# A nanobody against a PqqD family protein

The nanobody covered a surface of its target, a PqqD family protein from Micromonosporaceae, where an exposed strand ran beside a partly hydrophobic helical face. All structures and binding outcomes here were computed, and none was measured.

Target sequence: MTGAAEPVYRVAPAGTAWRRAGDEIVVLDTTSSVYFGLDRSGALLWTRLVDGATSTELVAALTADTPVPAERAVADVRRFLDALLHHGLIQST

Starting nanobody: QVQLVESGGGSAQPGGSLRLSCAVSGSISNIKSIGWFRQAPGKQRELVARIRRRGGSTNYADSVKGRFTISRDNGWNTVYLQSNSLKPEDSAVYYCNVRIPLVVGSLYILYWGQGTQVTVSS

This is the structural model for those sequences.
């Protein structure tokens, strides 16, 4: 009975620090001392990930802020989540 | 990997000039932008100037507009900050910074140099 629920993605609670700088966010991986930057649309998605969000919710947030075709928004969110997962900045449940 | 080495810092009189250089080495083909930041004692690091690789557009802090100019060589191996009409409040450590995209338009890795000190006498 596991097929219907979407994963919830969330900023990794340990080893991740971040600060807003204007429309952007700077993220520090405190274990590796690597800095990442998030532009305006990346920062929008990140603030949702702080509280936990599904891919569907992230797509909705992106399209509400920036008028792009739905299929492009889905692809962009997938690519963004994959990169954050790869770098250990978020986790899923 | 990208390495950044700043040079050209030093002491100046008010109204003087300094030319800062940032030598960029390593995997530079993916650079999105190069910028200069500065940090005075007890203050947060702030943007001074940035130049984007695509289109060459520039952005300056209001406090340096008309006085500072960012430029680069054709290969993006060196980025310069020509700092004219220097004031005591320009005294800070100046850092070079590179943005390398991981996801175009949304996520970048940031690399920093070790910094170069600029001191403008009061």
């Amino acid at each position: 009975m596991t097929g219907a629920a979407e994963p919830v993605y969330r900023v990794a609670p340990a080893g991740t620090a971040w600060r807003r700088a204007g429309d952007e966010i700077v993220v520090l991986d405190t274990t590796s001392s690597v800095y990442f930057g998030l532009d305006r649309s990346g920062a929008l998605l990140w603030t949702r990930l702080v509280d936990g969000a599904t891919s569907t919710e992230l797509v909705a947030a992106l399209t509400a802020d920036t008028p792009v075709p739905a299929e492009r928004a889905v692809a962009d969110v997938r690519r963004f989540l994959d990169a954050l997962l790869h770098h250990g900045l978020i986790q899923s449940t | 990997q990208v390495q950044l080495v700043e040079s050209g810092g030093g002491s100046a009189q008010p109204g003087g000039s300094l030319r800062l250089s940032c030598a960029v080495s390593g995997s530079i083909s993916n650079i999105k932008s190069i910028g200069w930041f500065r940090q005075a004692p007890g203050k947060q690091r702030e943007l001074v100037a940035r130049i984007r690789r695509r289109g060459g557009s520039t952005n300056y802090a209001d406090s340096v507009k008309g006085r500072f100019t960012i430029s680069r060589d054709n290969g993006w191996n060196t980025v310069y900050l020509q700092s004219n009409s220097l004031k005591p409040e320009d005294s800070a450590v100046y850092y070079c910074n590179v943005r390398i995209p991981l996801v175009v338009g949304s996520l970048y890795i940031l690399y920093w140099g070790q910094g170069t000190q600029v001191t403008v006498s009061s």

Numbering is sequential along each chain and follows no antibody scheme. The nanobody's CDR3 loop initially paired with the target strand from Y35 to D39 and reached across to target F80, L84 and H87. Each round made swaps in the nanobody and compared the result with the parent, the best design up to that point.

## 1. G105Y+S106N

G105 had a backbone hydrogen bond to target S41, while S106 bonded to D39 and rested against F80. The variant was predicted to bind worse. N106 kept the backbone pairing with target D39, but Y105 only grazed D39 and D76, and the S41 bond disappeared. The bulkier pair may have fitted this turn poorly.

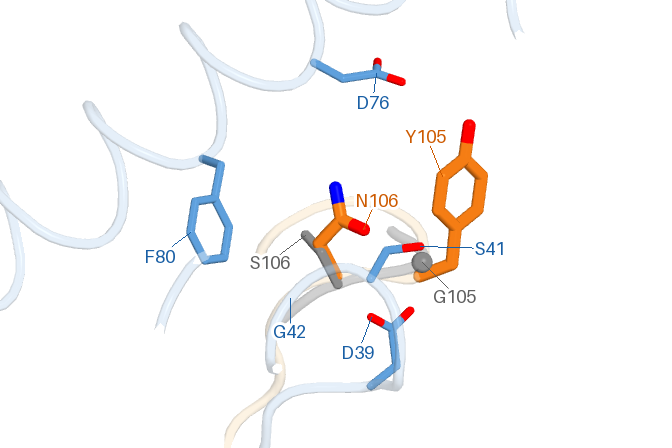
G105Y+S106N near target D39, S41 and F80, with old side chains gray, new ones orange and target residues blue. Here and below, any dashes link polar atoms that lie close in one sampled model; a bond that most other predictions lack is treated as absent in the text.

## 2. R99K+L102N+V103E+S106K

R99 formed a salt bridge with target E24, L102 lay against F36 and H87, V103 met R79, and S106 bonded to D39. Predicted binding was worse. K99 preserved the bridge, but N102 and E103 hardly reached the target, and K106 gave up the D39 pairing while bonding to S41. Lost hydrophobic and backbone contacts probably outweighed the gains.

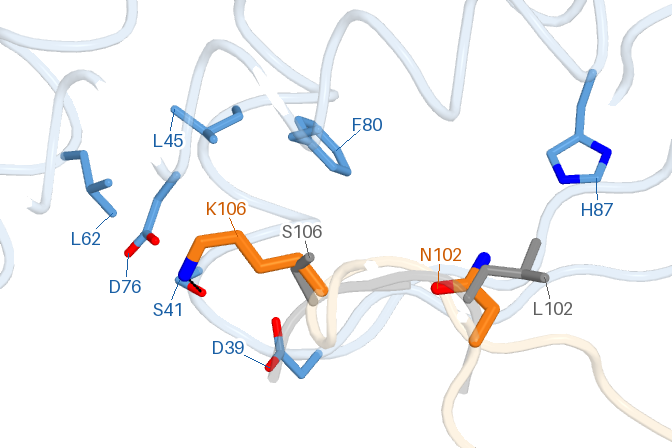
L102N+S106K beside target D39, S41, F80 and H87.

## 3. V103F+L107V+Y108T+L110V

V103 touched target R79, L107 nestled among L38, F80 and L84, and Y108 and L110 paired with G37 and Y35. This combination was predicted to bind far worse, with no reliable placement on the target. Shortening L107 may have left its hydrophobic site underfilled, although no swap was isolated.

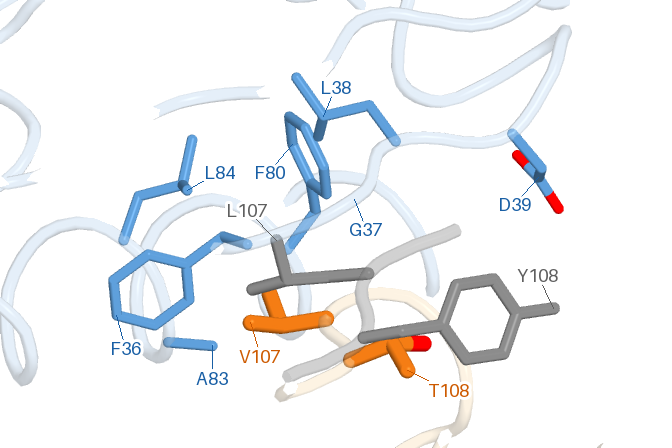
L107V+Y108T laid onto the parent's pose, near target G37, L38, F80 and L84.

## 4. L102I+S106D+Y108W+I109L

L102 and I109 both contacted target F36, while S106 and Y108 paired with D39 and G37. The model predicted worse binding. Those contacts persisted and W108 spread toward target E24 and L38, but a further bond to D39 and the G105 bond to target S41 vanished. Placing the acidic D106 beside target D39 may have been unfavorable.

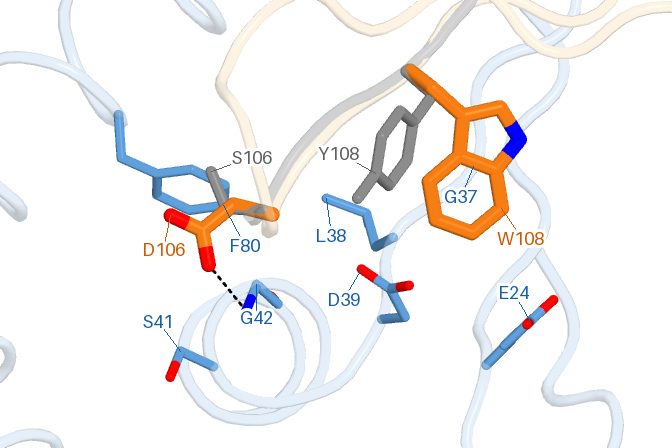
S106D+Y108W beside target E24, G37, L38 and D39.

## 5. G105E+Y108W

G105 bonded to target S41, and Y108 paired with G37 and leaned on D39. Binding was predicted to be far worse, and the complex could not be modelled with confidence. W108 had docked in round 4, casting suspicion on E105, a new acid near target D39 and D76.

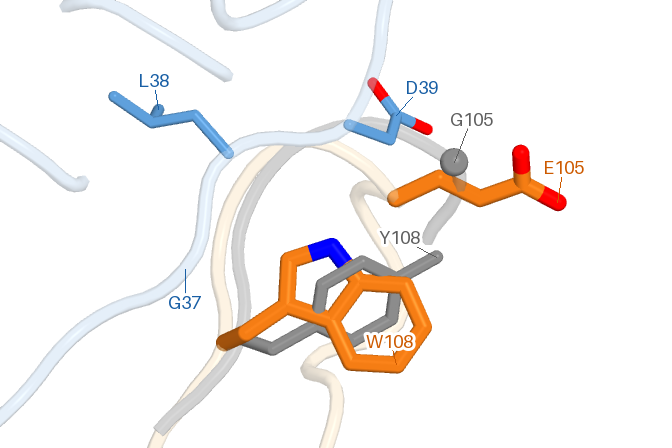
G105E+Y108W laid onto the parent's pose, near target G37, L38 and D39.

## 6. L102E+G105F

L102 covered target F36 and H87, and G105 bonded to S41. The pair was predicted to bind worse. E102 hydrogen-bonded to target H87 but left F36, while F105 settled against S41, D76 and F80. Nanobody V104 replaced V103 at target R79, suggesting that the loop had shifted to accommodate the swaps.

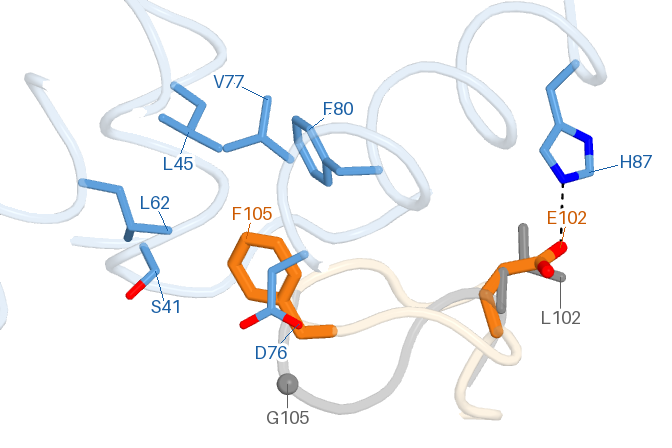
L102E+G105F near target S41, D76, F80 and H87.

## 7. S106N+Y108R+I109V+L110R

S106, Y108 and L110 paired with target D39, G37 and Y35, and I109 touched F36. The prediction was for far worse binding, without a dependable docked structure. Changing so much of the pairing segment may have unsettled it, but the responsible swap was unclear.

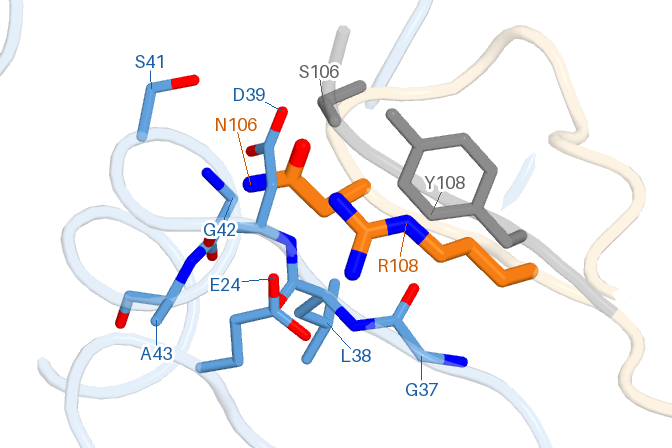
S106N+Y108R laid onto the parent's pose, near target E24, G37, D39 and S41.

## 8. S106N+Y108F

S106 and Y108 held the backbone of target D39 and G37, respectively. This variant was predicted to bind worse. Both pairings survived, N106 added a bond to target S41, and F108 lay along G37, L38 and D39. The contacts did not explain the decline.

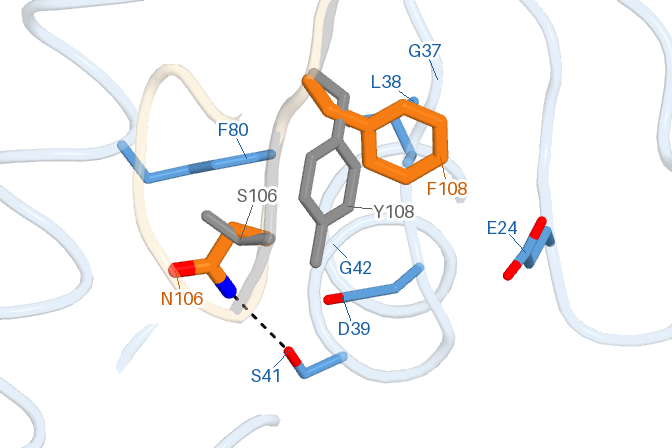
S106N+Y108F beside target G37, L38, D39 and S41.

## 9. L102F+G105N+S106R+Y108F

L102 met target F36 and H87, while G105, S106 and Y108 bonded to S41, D39 and G37. Far worse binding was predicted, and the nanobody's position became uncertain. Several enlarged side chains around the loop tip could have crowded it.

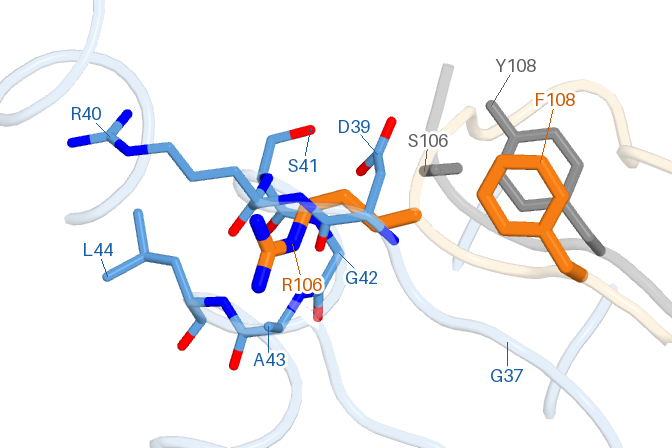
S106R+Y108F laid onto the parent's pose, near target G37, D39, R40 and S41.

## 10. S106H+Y108A

S106 contacted target D39 and F80, and Y108 contacted G37 and D39. Predicted binding was about the same, so the starting design remained the parent. H106 bonded to target S41 and D76 and reached L62, while A108 retained only the G37 backbone pairing. Gains at one position may have offset losses at the other.

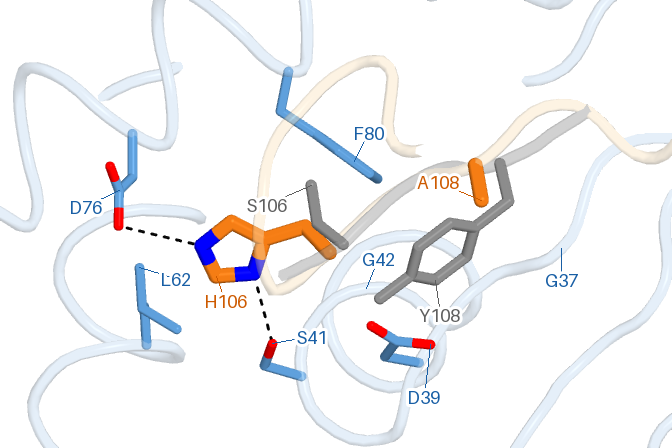
S106H+Y108A among target G37, D39, S41, L62 and D76.

## 11. L102S+L107M

L102 lay on target F36 and H87, and L107 sat among L38, F80 and L84. The design was predicted to bind far worse and yielded no trustworthy complex. A small polar serine and a flexible methionine probably covered this hydrophobic patch less well than the leucines together.

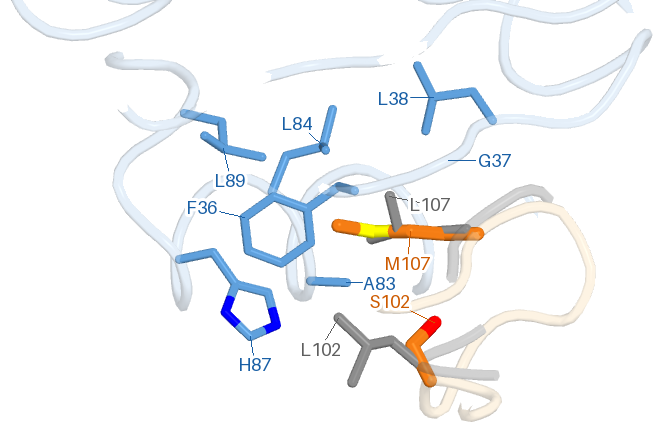
L102S+L107M laid onto the parent's pose, near target F36, L38, L84 and H87.

## 12. I28L+R53A

Neither I28 in CDR1 nor R53 in CDR2 touched the target consistently. The swaps left predicted binding essentially unchanged and were not kept. The new residues also made no lasting contact, consistent with the neutral result.

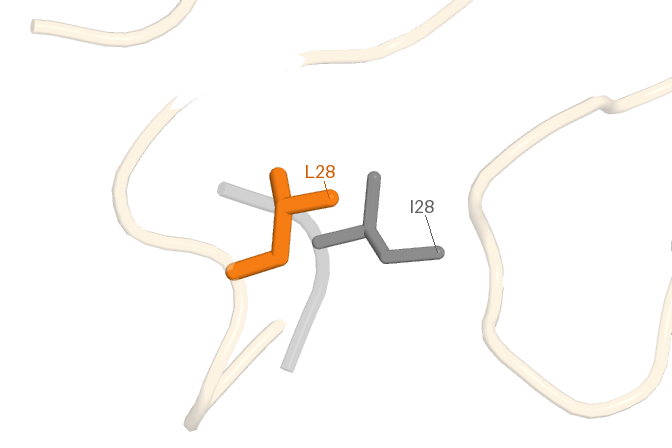
I28L, with no target residue close enough to be drawn.

## 13. Y108F+I109R

Y108 paired with target G37 and leaned on D39, while I109 touched F36. The variant was predicted to bind better and became the parent. F108 added contact with target L38, R109 stretched across V34 and F36, and L110 reached V26, although G105 lost its bond to target S41. Y108F had accompanied a decline in round 8, so arginine's longer reach was a plausible but unproven source of the gain.

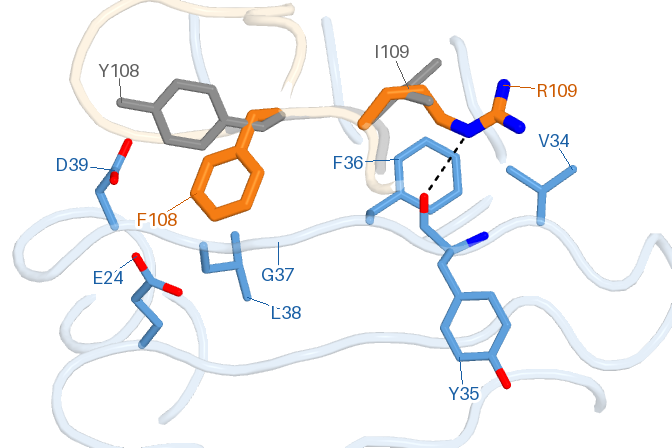
Y108F+I109R along target V34, F36, G37, L38 and D39.

## 14. L102I+S106G+F108Y+L110D

L102 covered target F36 and H87, S106 and F108 paired with D39 and G37, and L110 paired with Y35 and touched V26, F36 and G37. Better binding was predicted, and all of these swaps were carried forward. I102 preserved the hydrophobic contacts, G106 and D110 kept their backbone pairing, and the restored Y108 hydrogen-bonded to target D39. R109 left target F36. Glycine may have eased the turn and let the tyrosine engage, though neither effect was isolated.

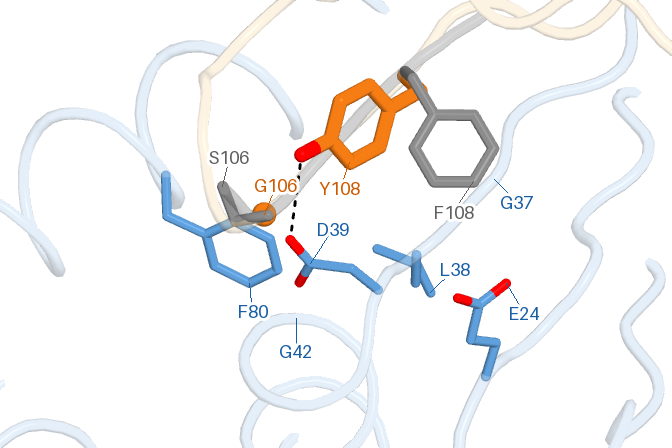
S106G+F108Y beside target G37, D39, G42 and F80.

## 15. R50G+G105E+G106H+Y108F

In this parent, R50 formed a salt bridge with target E24, G105 skimmed D39, S41 and G42, and G106 and Y108 bonded to D39. The result was far worse predicted binding. The R50 bridge and the tyrosine's bond to target D39 were gone, and E105 lay against the like-charged target D76. These changes probably outweighed the contacts H106 made with target S41 and F80.

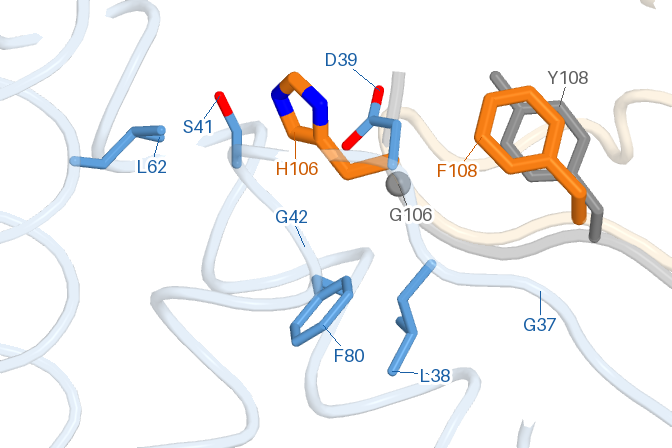
G106H+Y108F near target G37, D39, S41 and F80.

## 16. R99A+G106Q

R99 bridged to target E24, and G106 paired with D39. The swaps were predicted to make binding worse. Q106 kept that pairing and reached target G42 and F80, but both R99 and R50 lost their bridges to target E24. A new bridge from nanobody K32 to target D39 and a bond from Y108 to target E24 apparently did not compensate.

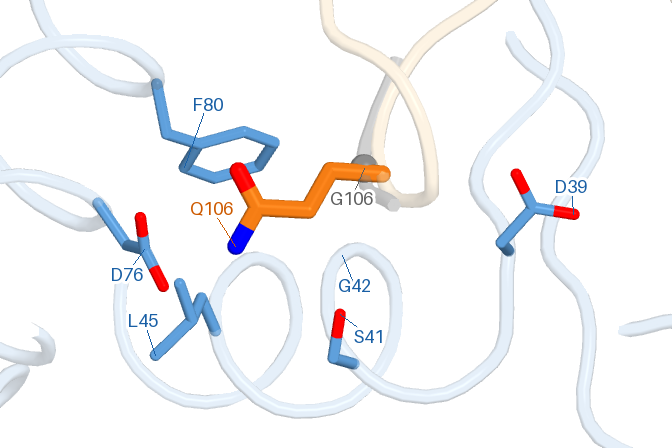
G106Q near target D39, S41, G42 and F80.

## 17. K32D+R53A

K32 in CDR1 and R53 in CDR2 had no persistent target contacts in the parent. This design was predicted to bind better and became the new parent. Neither replacement engaged the target steadily, so contacts offered no explanation. R53A had been part of a neutral pair in round 12, hinting at an indirect effect of K32D or of the combined charge change.

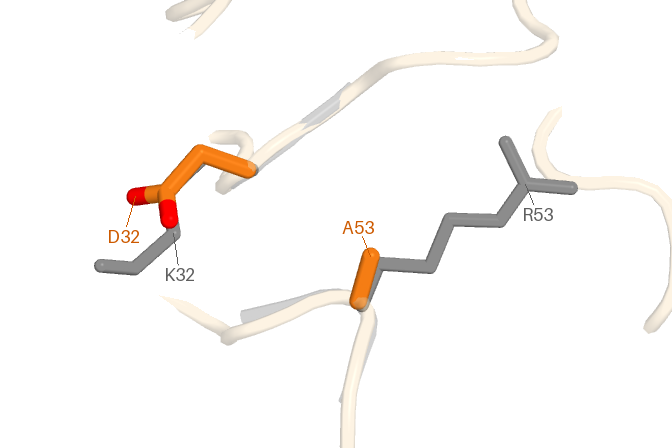
K32D+R53A, with no target residue close enough to be drawn.

## 18. R50F+V103R

R50 bridged to target E24, and V103 rested against R79. Predicted binding was far worse, with no credible docking arrangement. Phenylalanine could not form the salt bridge, and R103 would have brought positive charge beside target R79. Either could have contributed.

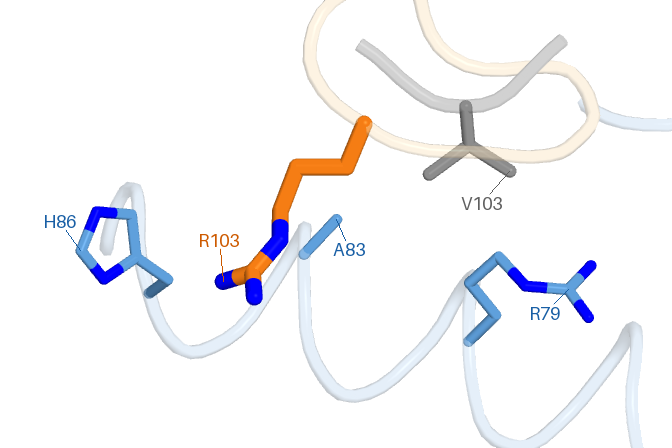
V103R laid onto the parent's pose, near target R79, A83 and H86.

## 19. I102L+Y108N

I102 covered target F36 and H87, while Y108 paired with G37 and bonded to D39. The variant was predicted to bind far worse. L102 made the same contacts and N108 held target G37, but position 108 no longer met D39, G106 lost a bond to D39, and L107 left F80. Since L102 had served in earlier parents, losing the tyrosine was the likelier cause in this loop.

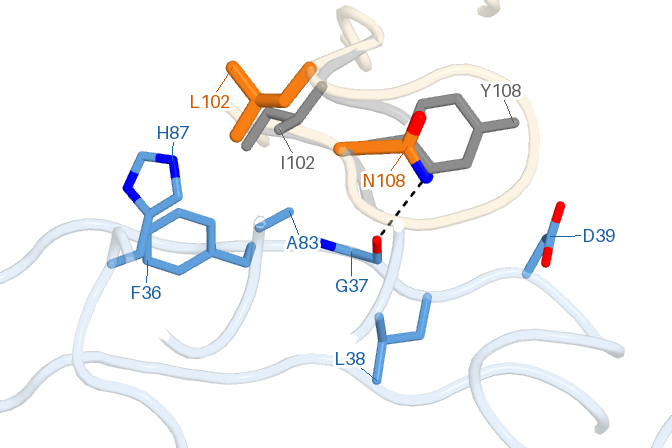
I102L+Y108N near target F36, G37, D39 and H87.

## The final design and what the target favored

The best design came from round 17. It carried K32D+R53A+L102I+S106G+I109R+L110D, had a confidently modelled interface, and was predicted to bind far better than the start.

Final nanobody: QVQLVESGGGSAQPGGSLRLSCAVSGSISNIDSIGWFRQAPGKQRELVARIRARGGSTNYADSVKGRFTISRDNGWNTVYLQSNSLKPEDSAVYYCNVRIPIVVGGLYRDYWGQGTQVTVSS

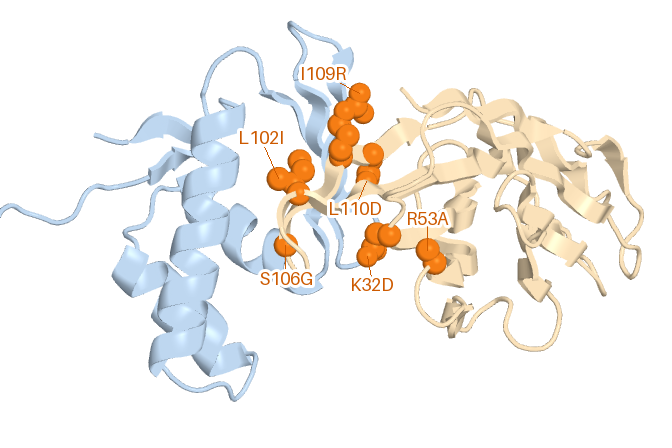
The final complex, with the target pale blue, the nanobody pale orange and side chains that differ from the start shown as orange spheres.

The predictions favored a CDR3 that paired through nanobody positions 106, 108 and 110 with the backbone of target D39, G37 and Y35. The best loop had glycines at 105 and 106, and a tyrosine at 108 that also bonded to target D39. Position 110 accepted leucine or aspartate. Leucine at 107 filled the hydrophobic site formed by target F36, L38, F80, A83 and L84, with isoleucine or leucine at 102 covering F36 and H87. At the margins, V103 met target R79, R109 met target V34, and R50 and R99 supplied positive charge to target E24.

The predictions disfavored designs with polar residues at 102, any tested replacement at 103, 105 or 107, acids at 105 or 106 near target D39 and D76, or loss of the E24 salt bridges. Extra contacts at the loop tip did not by themselves signal better predicted binding. Because swaps were always made in groups, each of these preferences remained an inference.